Fitting a Minibinder to an ArsR Family Regulator

A protein surface that mixes charged and nonpolar groups poses a problem of balance. Covering rings and aliphatic chains excludes water favorably, but covering a charged group is costly unless a partner replaces the water it loses. The site considered here, on an ArsR family transcriptional regulator from Rhodothermus marinus, sets lysine, arginine, histidine and glutamate beside proline, leucine and tryptophan.

Target sequence: MTARPDNDQPQVAATASCCVPPRLQRLPASEAGHRARQLKALGHPVRLQILHLLAQAGDALCVCDIEAYFELKQPTISHHLRWLKEAGFLAAEVRGTYTYYRLQPEALSGLTGWLQQLTM

Starting 66-residue minibinder: SPETRREIDRRFNQIAAIVNKSDYSEDTIFEIYAVAERASRNDDLETMERLFSAVERGTFDVRDFQ

Predicted structure:
């Protein structure tokens, strides 16, 4: 176990192997899956529009308020909302007979931060 | 007619209830909704009834609805 690097000293960058450089690491599988699910949930024009509407509202909206901005039936809108919620971008709360949705901005901020790291 | 539109809406809601309890993939669910939206927009009760039957029996294939 004693491959002690020598080893406070600066070293030249490792030469890349034919397949994978030895000093590179993959994301944990759970994180890669999480980010892929987030990106898939954002990959639809209706869902991007829903997020844009909720950001402007600054508060929760019910499904009927959201539906008013689209030429789609309520079950279709509810499916998009469910997918955004399951990906962590929305929280849902039942108020009386209606379900209200609000942004969870931490999910978007987390994704944005992760994407920014790729450009550094 | 108003009666035709009302029946289309009823079937749409029934389809939604089935897919919400199903183990269909998200891609398949999206395809089902796309067919339902097209049928609703066109007041096409025949297509909506065919879609409902396919979803209810678990035999939905998007190629049957193109």
């Amino acid at each position: 176990m004693t491959a002690r690097p020598d080893n406070d000293q600066p070293q030249v960058a490792a030469t890349a192997s034919c397949c994978v450089p030895p000093r590179l690491q993959r994301l944990p599988a759970s994180e890669a899956g999480h980010r892929a699910r987030q990106l898939k949930a954002l990959g639809h024009p209706v869902r991007l529009q829903i997020l844009h509407l909720l950001a402007q509202a600054g508060d929760a909206l019910c499904v009927c308020d959201i539906e008013a901005y689209f030429e789609l039936k309520q079950p279709t809108i509810s499916h998009h909302l469910r997918w955004l919620k399951e990906a962590g971008f929305l929280a849902a709360e039942v108020r009386g007979t209606y379900t209200y949705y609000r942004l969870q901005p931490e999910a978007l901020s987390g994704l944005t931060g992760w994407l920014q790291q790729l450009t550094m | 007619s108003p009666e035709t539109r009302r029946e289309i809406d009823r079937r749409f809601n029934q389809i939604a209830a089935i897919v919400n309890k199903s183990d269909y993939s998200e891609d398949t669910i999206f395809e089902i909704y796309a067919v339902a939206e097209r049928a609703s927009r066109n007041d096409d009760l025949e297509t909506m009834e065919r879609l409902f039957s396919a979803v209810e029996r678990g035999t939905f294939d998007v190629r049957d609805f193109q």

Every structure and binding outcome described here comes from computation, with no experimental measurement behind it.

The binder approaches with two helices. From its first helix, Asp9 forms a salt bridge with target Lys73, in a loop, while Phe12 lies against Lys73 and Pro75, and Ala16 against Pro75. From its second, Glu26 reaches target Lys40 and Trp83, and Ile29, Phe30, Tyr33 and Glu37 follow the helix bearing Pro75, Thr76, His79 and His80 back to that loop. All edits are in the binder. Each mutant is made from, and compared with, the working design, meaning the best so far.

1. The mutant carrying E26R and Y33L is predicted to bind more weakly than the starting design. Binder Glu26 pairs with target Lys40 and hydrogen-bonds to Trp83, while Tyr33 covers Pro75, Thr76 and His79. Arginine would put a positive charge near the lysine, and leucine offers less surface than the ring. Either could contribute, but the mutant has no reliable modelled pose to inspect.

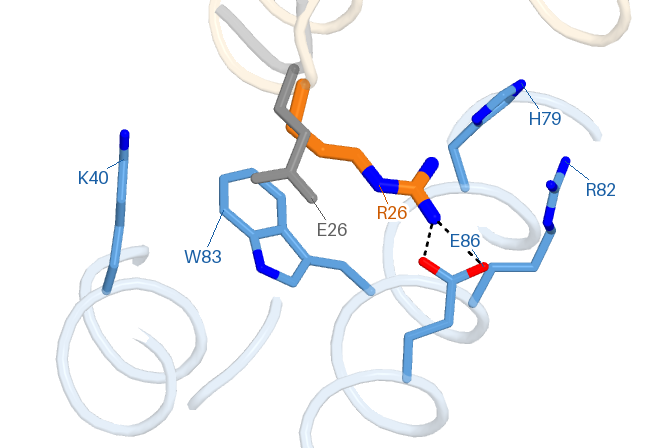
E26R is shown near target Lys40, Trp83 and Glu86, with the old side chain gray, the new one orange and target residues blue. Each close-up shows one of several predicted models, with close polar atoms joined by dashes; only those that persist from model to model count as bonds in the text.

2. With D9N and F12Q, predicted binding is much weaker. Asparagine lacks the charge with which binder Asp9 attracts target Lys73, and glutamine replaces the ring resting on Lys73 and Pro75 with a polar amide. The model no longer places the binder with confidence, and the two losses cannot be separated.

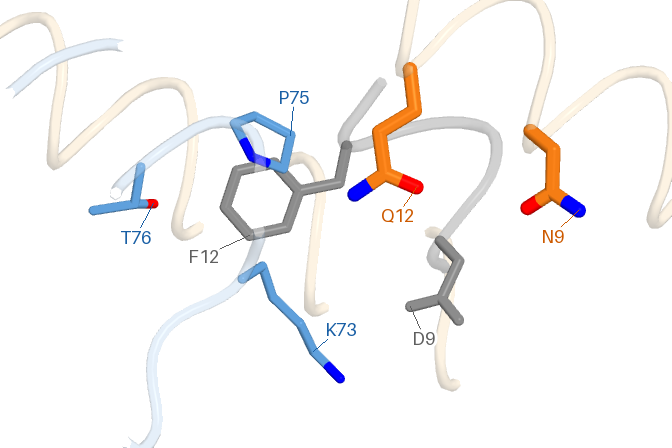
F12Q and D9N are shown with target Lys73, Pro75 and Thr76.

3. The pair E26W and E37Q is computed to be strongly unfavorable. Binder Glu37 lies against target Leu72 and Lys73, hydrogen-bonding to the Lys73 backbone and to Thr76. Glutamine keeps its shape without its charge, while tryptophan at 26 adds bulk and cannot form the salt bridge to Lys40. No dependable pose emerges, perhaps because both ends of the second helix lose an acid.

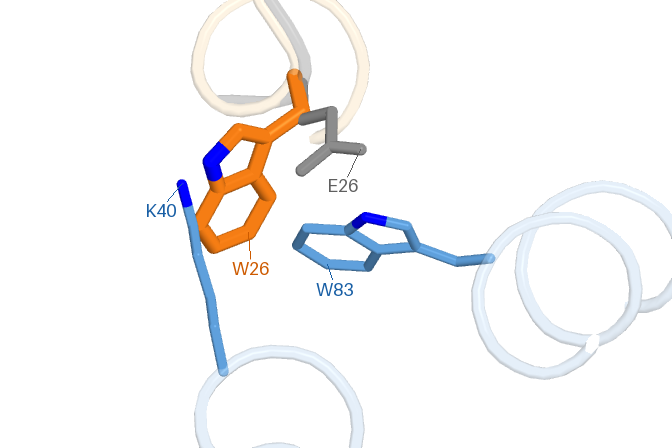
E26W is shown near target Lys40 and Trp83, with the mutant laid onto the earlier design's pose.

4. Combining T4E with F12Y makes the binder far less likely to bind, by the model. Binder Thr4 has no consistent target contact, so suspicion falls on the hydroxyl added to the ring beside target Lys73 and Pro75. The mutant's placement is uncertain, however, and an indirect effect of Glu4 remains possible.

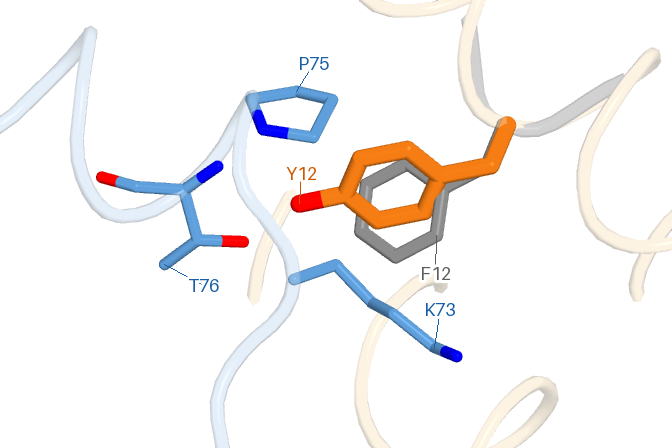
F12Y is overlaid on the earlier design's pose, beside target Lys73, Pro75 and Thr76.

5. N13L with E37K is predicted to be highly deleterious. Binder Asn13 only grazes target Pro75, whereas Glu37 accepts hydrogen bonds from the Lys73 backbone and Thr76. Lysine cannot accept them and brings a like charge toward Lys73. That is a plausible cause, although no convincing complex is modelled.

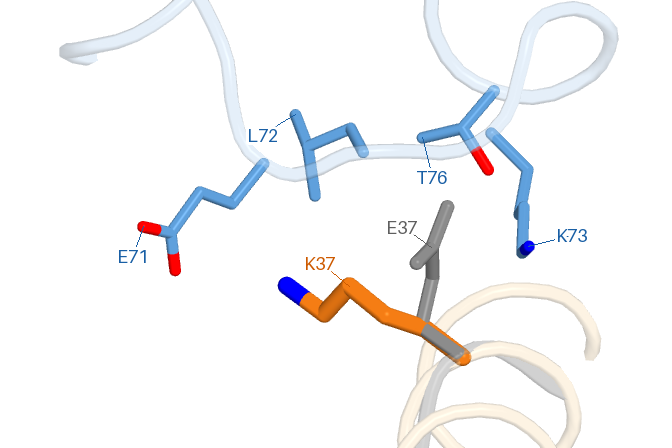
E37K is shown among target Glu71, Leu72, Lys73 and Thr76, superimposed on the earlier design's pose.

6. The mutant with N20D and E26N is predicted to bind far more tightly. Binder Asn20 hardly reaches target Arg82, but Asp20 forms a salt bridge with it. Asn26 gives up the glutamate's bonds to Lys40 and Trp83, instead resting on His79 and Trp83 and hydrogen-bonding to Glu86. Binder Asp27 takes over the Lys40 salt bridge, and Phe30 gains contact with Trp83. The pair thus appears to add an ion pair while a neighbor preserves the old one. This mutant becomes the working design.

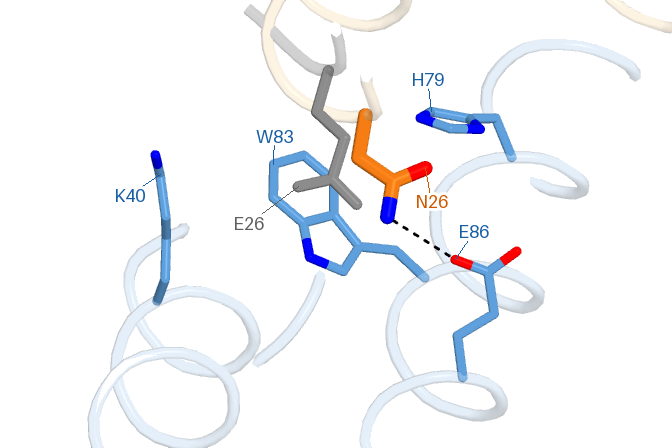
E26N is shown with target Lys40, His79, Trp83 and Glu86.

7. Predicted binding is weaker after R5K, D20N and N26G. Binder position 5 has no steady contact with either side chain. Asn20 loses the salt bridge to target Arg82, and Gly26, though its backbone hydrogen-bonds to His79, has no side chain for Trp83 or Glu86. The result supports the value of the previous edits without apportioning it.

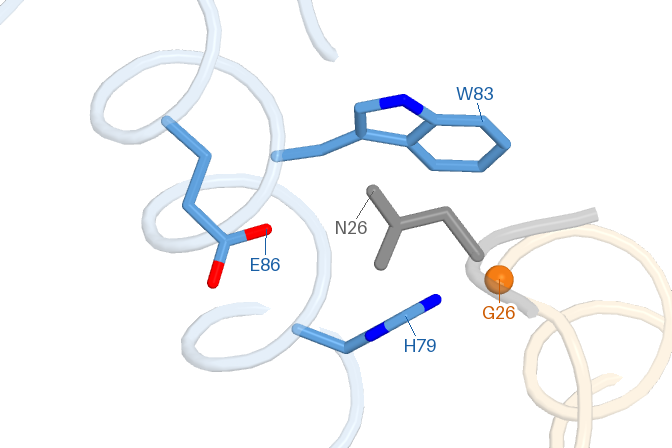
N26G is shown beside target His79, Trp83 and Glu86.

8. Together, F12L, D20Y and F30P are computed to be very unfavorable. Leucine removes the ring beside target Pro75, and tyrosine removes the charge facing Arg82. Binder Phe30 contacts His44, His79, His80 and Trp83; proline would cover less and, lacking a backbone NH, tends to disrupt a helix. Any of these might explain why the model finds no trustworthy arrangement.

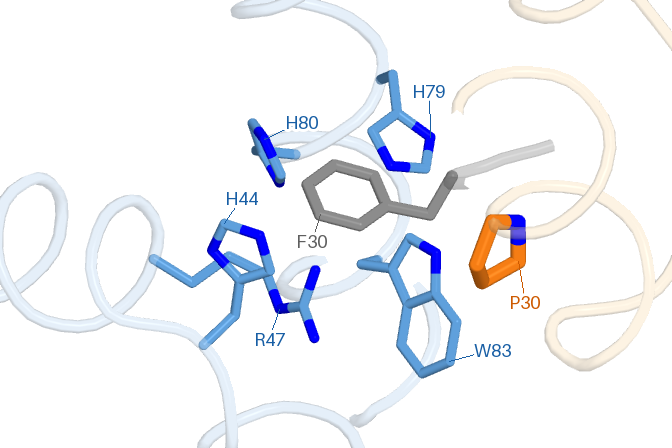
F30P is shown with target His44, Arg47, His79, His80 and Trp83.

9. The mutant bearing D9W, F12H and N26Q is much less likely to bind, by the model. Tryptophan cannot form a salt bridge with target Lys73, and histidine offers Pro75 a smaller, more polar ring. Glutamine keeps the amide of binder Asn26 but may carry it too far to meet Glu86. These remain conjectures, since the pose is unresolved.

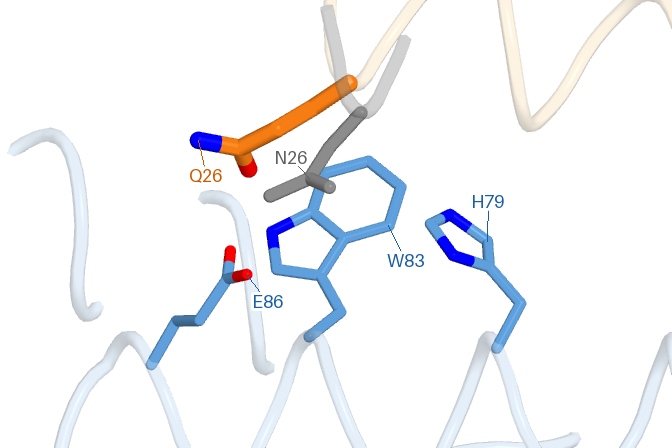
N26Q is laid onto the earlier design's pose, near target His79, Trp83 and Glu86.

10. With F30W and S40D, the binder is predicted to bind more tightly. Binder Trp30 keeps the contacts with target His44 and His80 but loses those with His79 and Trp83. Asp40, like the serine before it, only brushes Lys73. The contacts do not explain the gain, although longer-range attraction between Asp40 and the lysine may help. Both edits enter the working design.

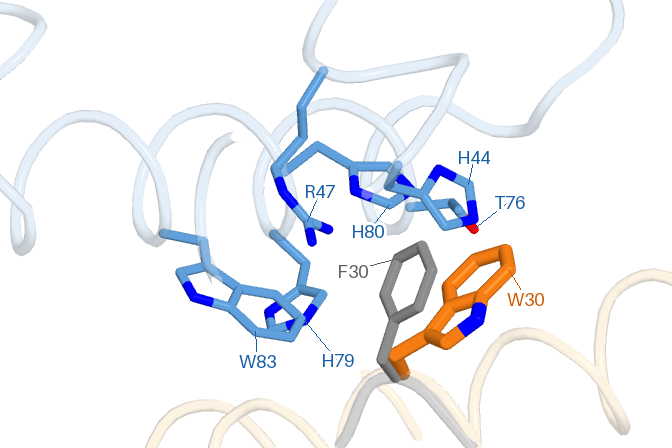
F30W is shown among target His44, Arg47, His79, His80 and Trp83.

11. The set I29K, W30D and R41K is predicted to be strongly beneficial. Binder Asp30 leaves target His44 and His80, forming a salt bridge with Arg47, a hydrogen bond to His79 and a contact with Trp83. Lys29 lies against His79 as isoleucine did, presumably using its aliphatic stem, and position 41 still makes no steady contact. Binder Asn26 loses its contacts with His79. The new polar partnerships suggest that a small acid suits position 30 better than a ring, though no mutant isolates that edit. All three are carried forward.

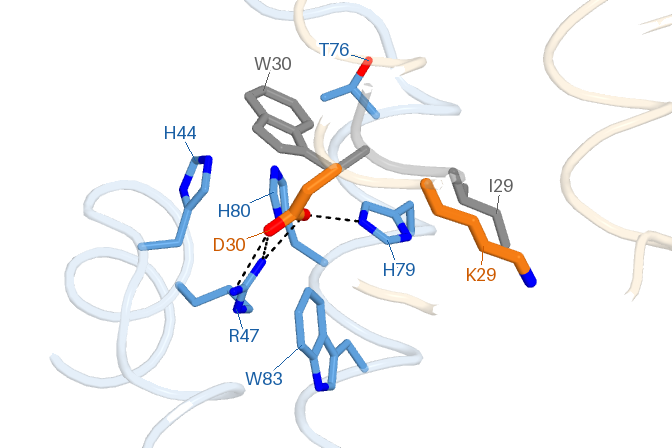
W30D and I29K are shown with target His44, Arg47, His79, His80 and Trp83.

12. F12E with E37R leaves predicted binding much weaker. Binder Glu12 still touches target Lys73 but no longer covers Pro75. Arg37 keeps contact with Leu72 and finds the backbone of Glu71, yet loses the hydrogen bonds to the Lys73 backbone and Thr76. A donor apparently cannot replace the acceptor here, although uncovering the proline may matter as much.

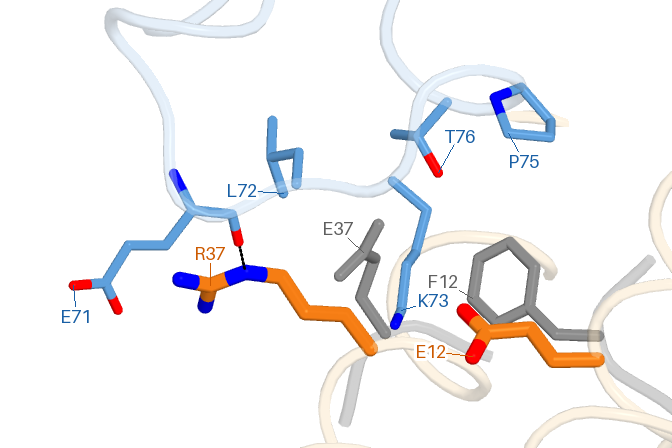
E37R and F12E are shown with target Glu71, Leu72, Lys73, Pro75 and Thr76.

13. N26E and D30F, which restore two starting residues, are computed to be markedly unfavorable. Binder Glu26 stays against target Trp83, but the hydrogen bond to Glu86 gives way to an encounter between like charges. Phe30 lies on His44, His80 and Trp83 without the salt bridge to Arg47 or the hydrogen bond to His79. Ring packing seems not to repay these electrostatic losses.

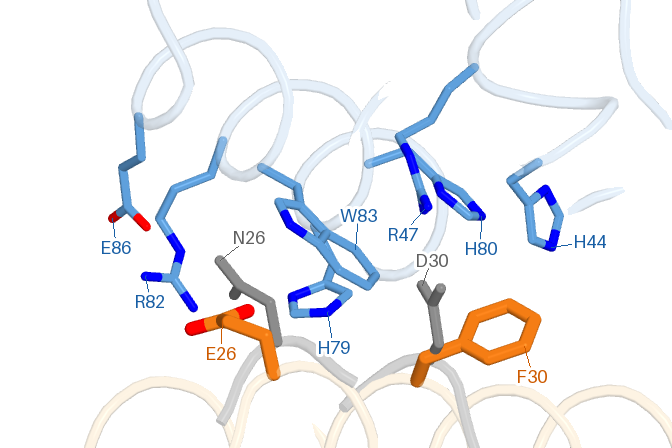
D30F and N26E are shown with target His44, Arg47, His79, His80, Trp83 and Glu86.

14. The combination of D9E and N13S is predicted to be roughly neutral. Binder Glu9 only skims target Lys73, giving up the aspartate's salt bridge, and Ser13 loses a marginal contact with Pro75. This suggests that the bridge contributes little, at least while an acid remains nearby. The working design is unchanged.

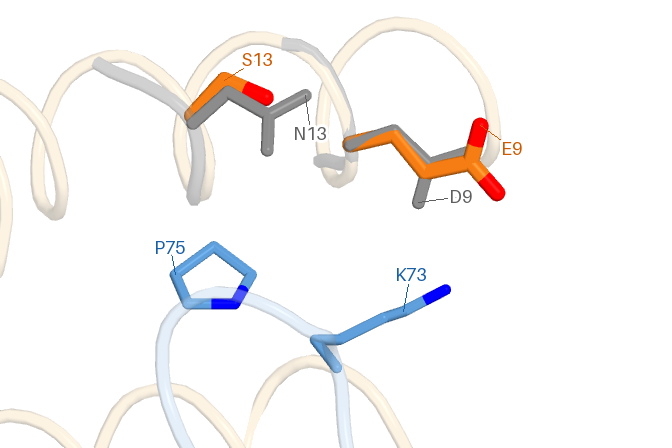
D9E and N13S are shown beside target Lys73 and Pro75.

15. The mutant pairing F12Y with E37Q is predicted to bind more weakly. Binder Tyr12 retains the packing on target Lys73 and Pro75 and adds a hydrogen bond to Thr76. Gln37 keeps both of the glutamate's hydrogen bonds but no longer packs against Lys73. The contacts alone explain little; neutral glutamine may form weaker bonds, or the hydroxyl may cost more to desolvate than it returns. Both edits appeared in earlier mutants that lost their pose, so neither necessarily prevents docking.

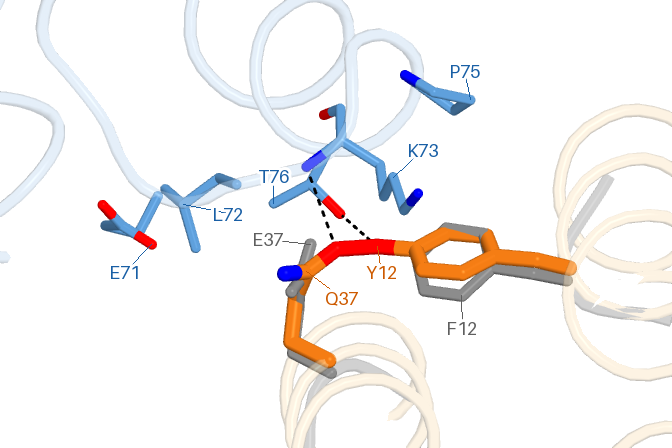
E37Q and F12Y are shown with target Leu72, Lys73, Pro75 and Thr76.

16. After F12K and K29T, the binder is far less likely to bind, by the model. Lys12 would replace the ring on target Pro75 and bring positive charge toward Lys73. Threonine at binder position 29 is shorter, less suited to a helix and may not reach His79. No well-defined pose is available to distinguish these effects.

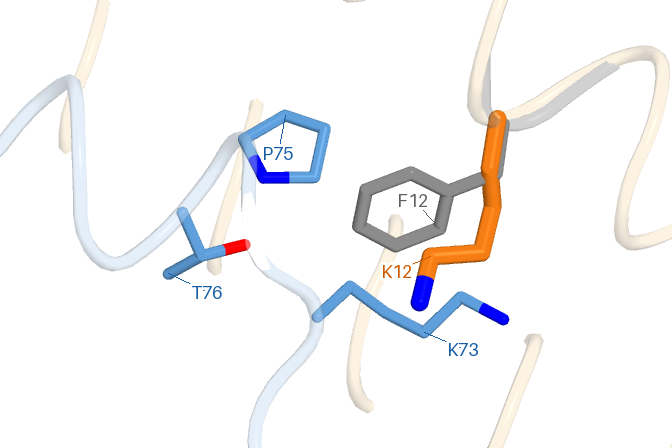
F12K is shown near target Lys73, Pro75 and Thr76, with the mutant placed on the earlier design's pose.

The best design overall is mutant 11, which differs from the start by N20D, E26N, I29K, F30D, S40D and R41K. Its interface is modelled with confidence, and its predicted binding is far stronger than that of the starting design.

Final sequence: SPETRREIDRRFNQIAAIVDKSDYSNDTKDEIYAVAERADKNDDLETMERLFSAVERGTFDVRDFQ

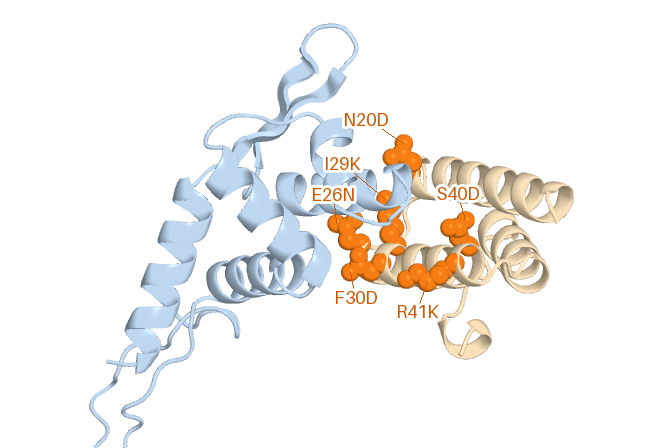
The whole final complex is shown with the target pale blue, the binder pale orange and the side chains that differ from the start as orange spheres.

The predictions favor a binder that meets this target's basic residues with acids: Asp20 for target Arg82, Asp27 for Lys40, and Asp30 for Arg47 and His79. Position 26 appears best served by a short neutral amide, which can rest on target Trp83 and hydrogen-bond to Glu86. Toward the target loop, binder Glu37 supplies a charged acceptor for the Lys73 backbone and Thr76, while Asp9 and Asp40 lie beside Lys73, with position 9 appearing tolerant of either acid.

Nonpolar contact centers on target Pro75, covered by binder Phe12, Ala16 and Tyr33, and continues to His79, where either isoleucine or lysine at 29 can pack. Every mutant that replaces Phe12 or Glu37 is predicted to bind more weakly, although each also carries another edit. With the same caution, the predictions argue against positive charge at binder positions 12 and 37, an acid at 26 close to target Glu86, and a ring or proline at 30, where an aspartate can reach target Arg47.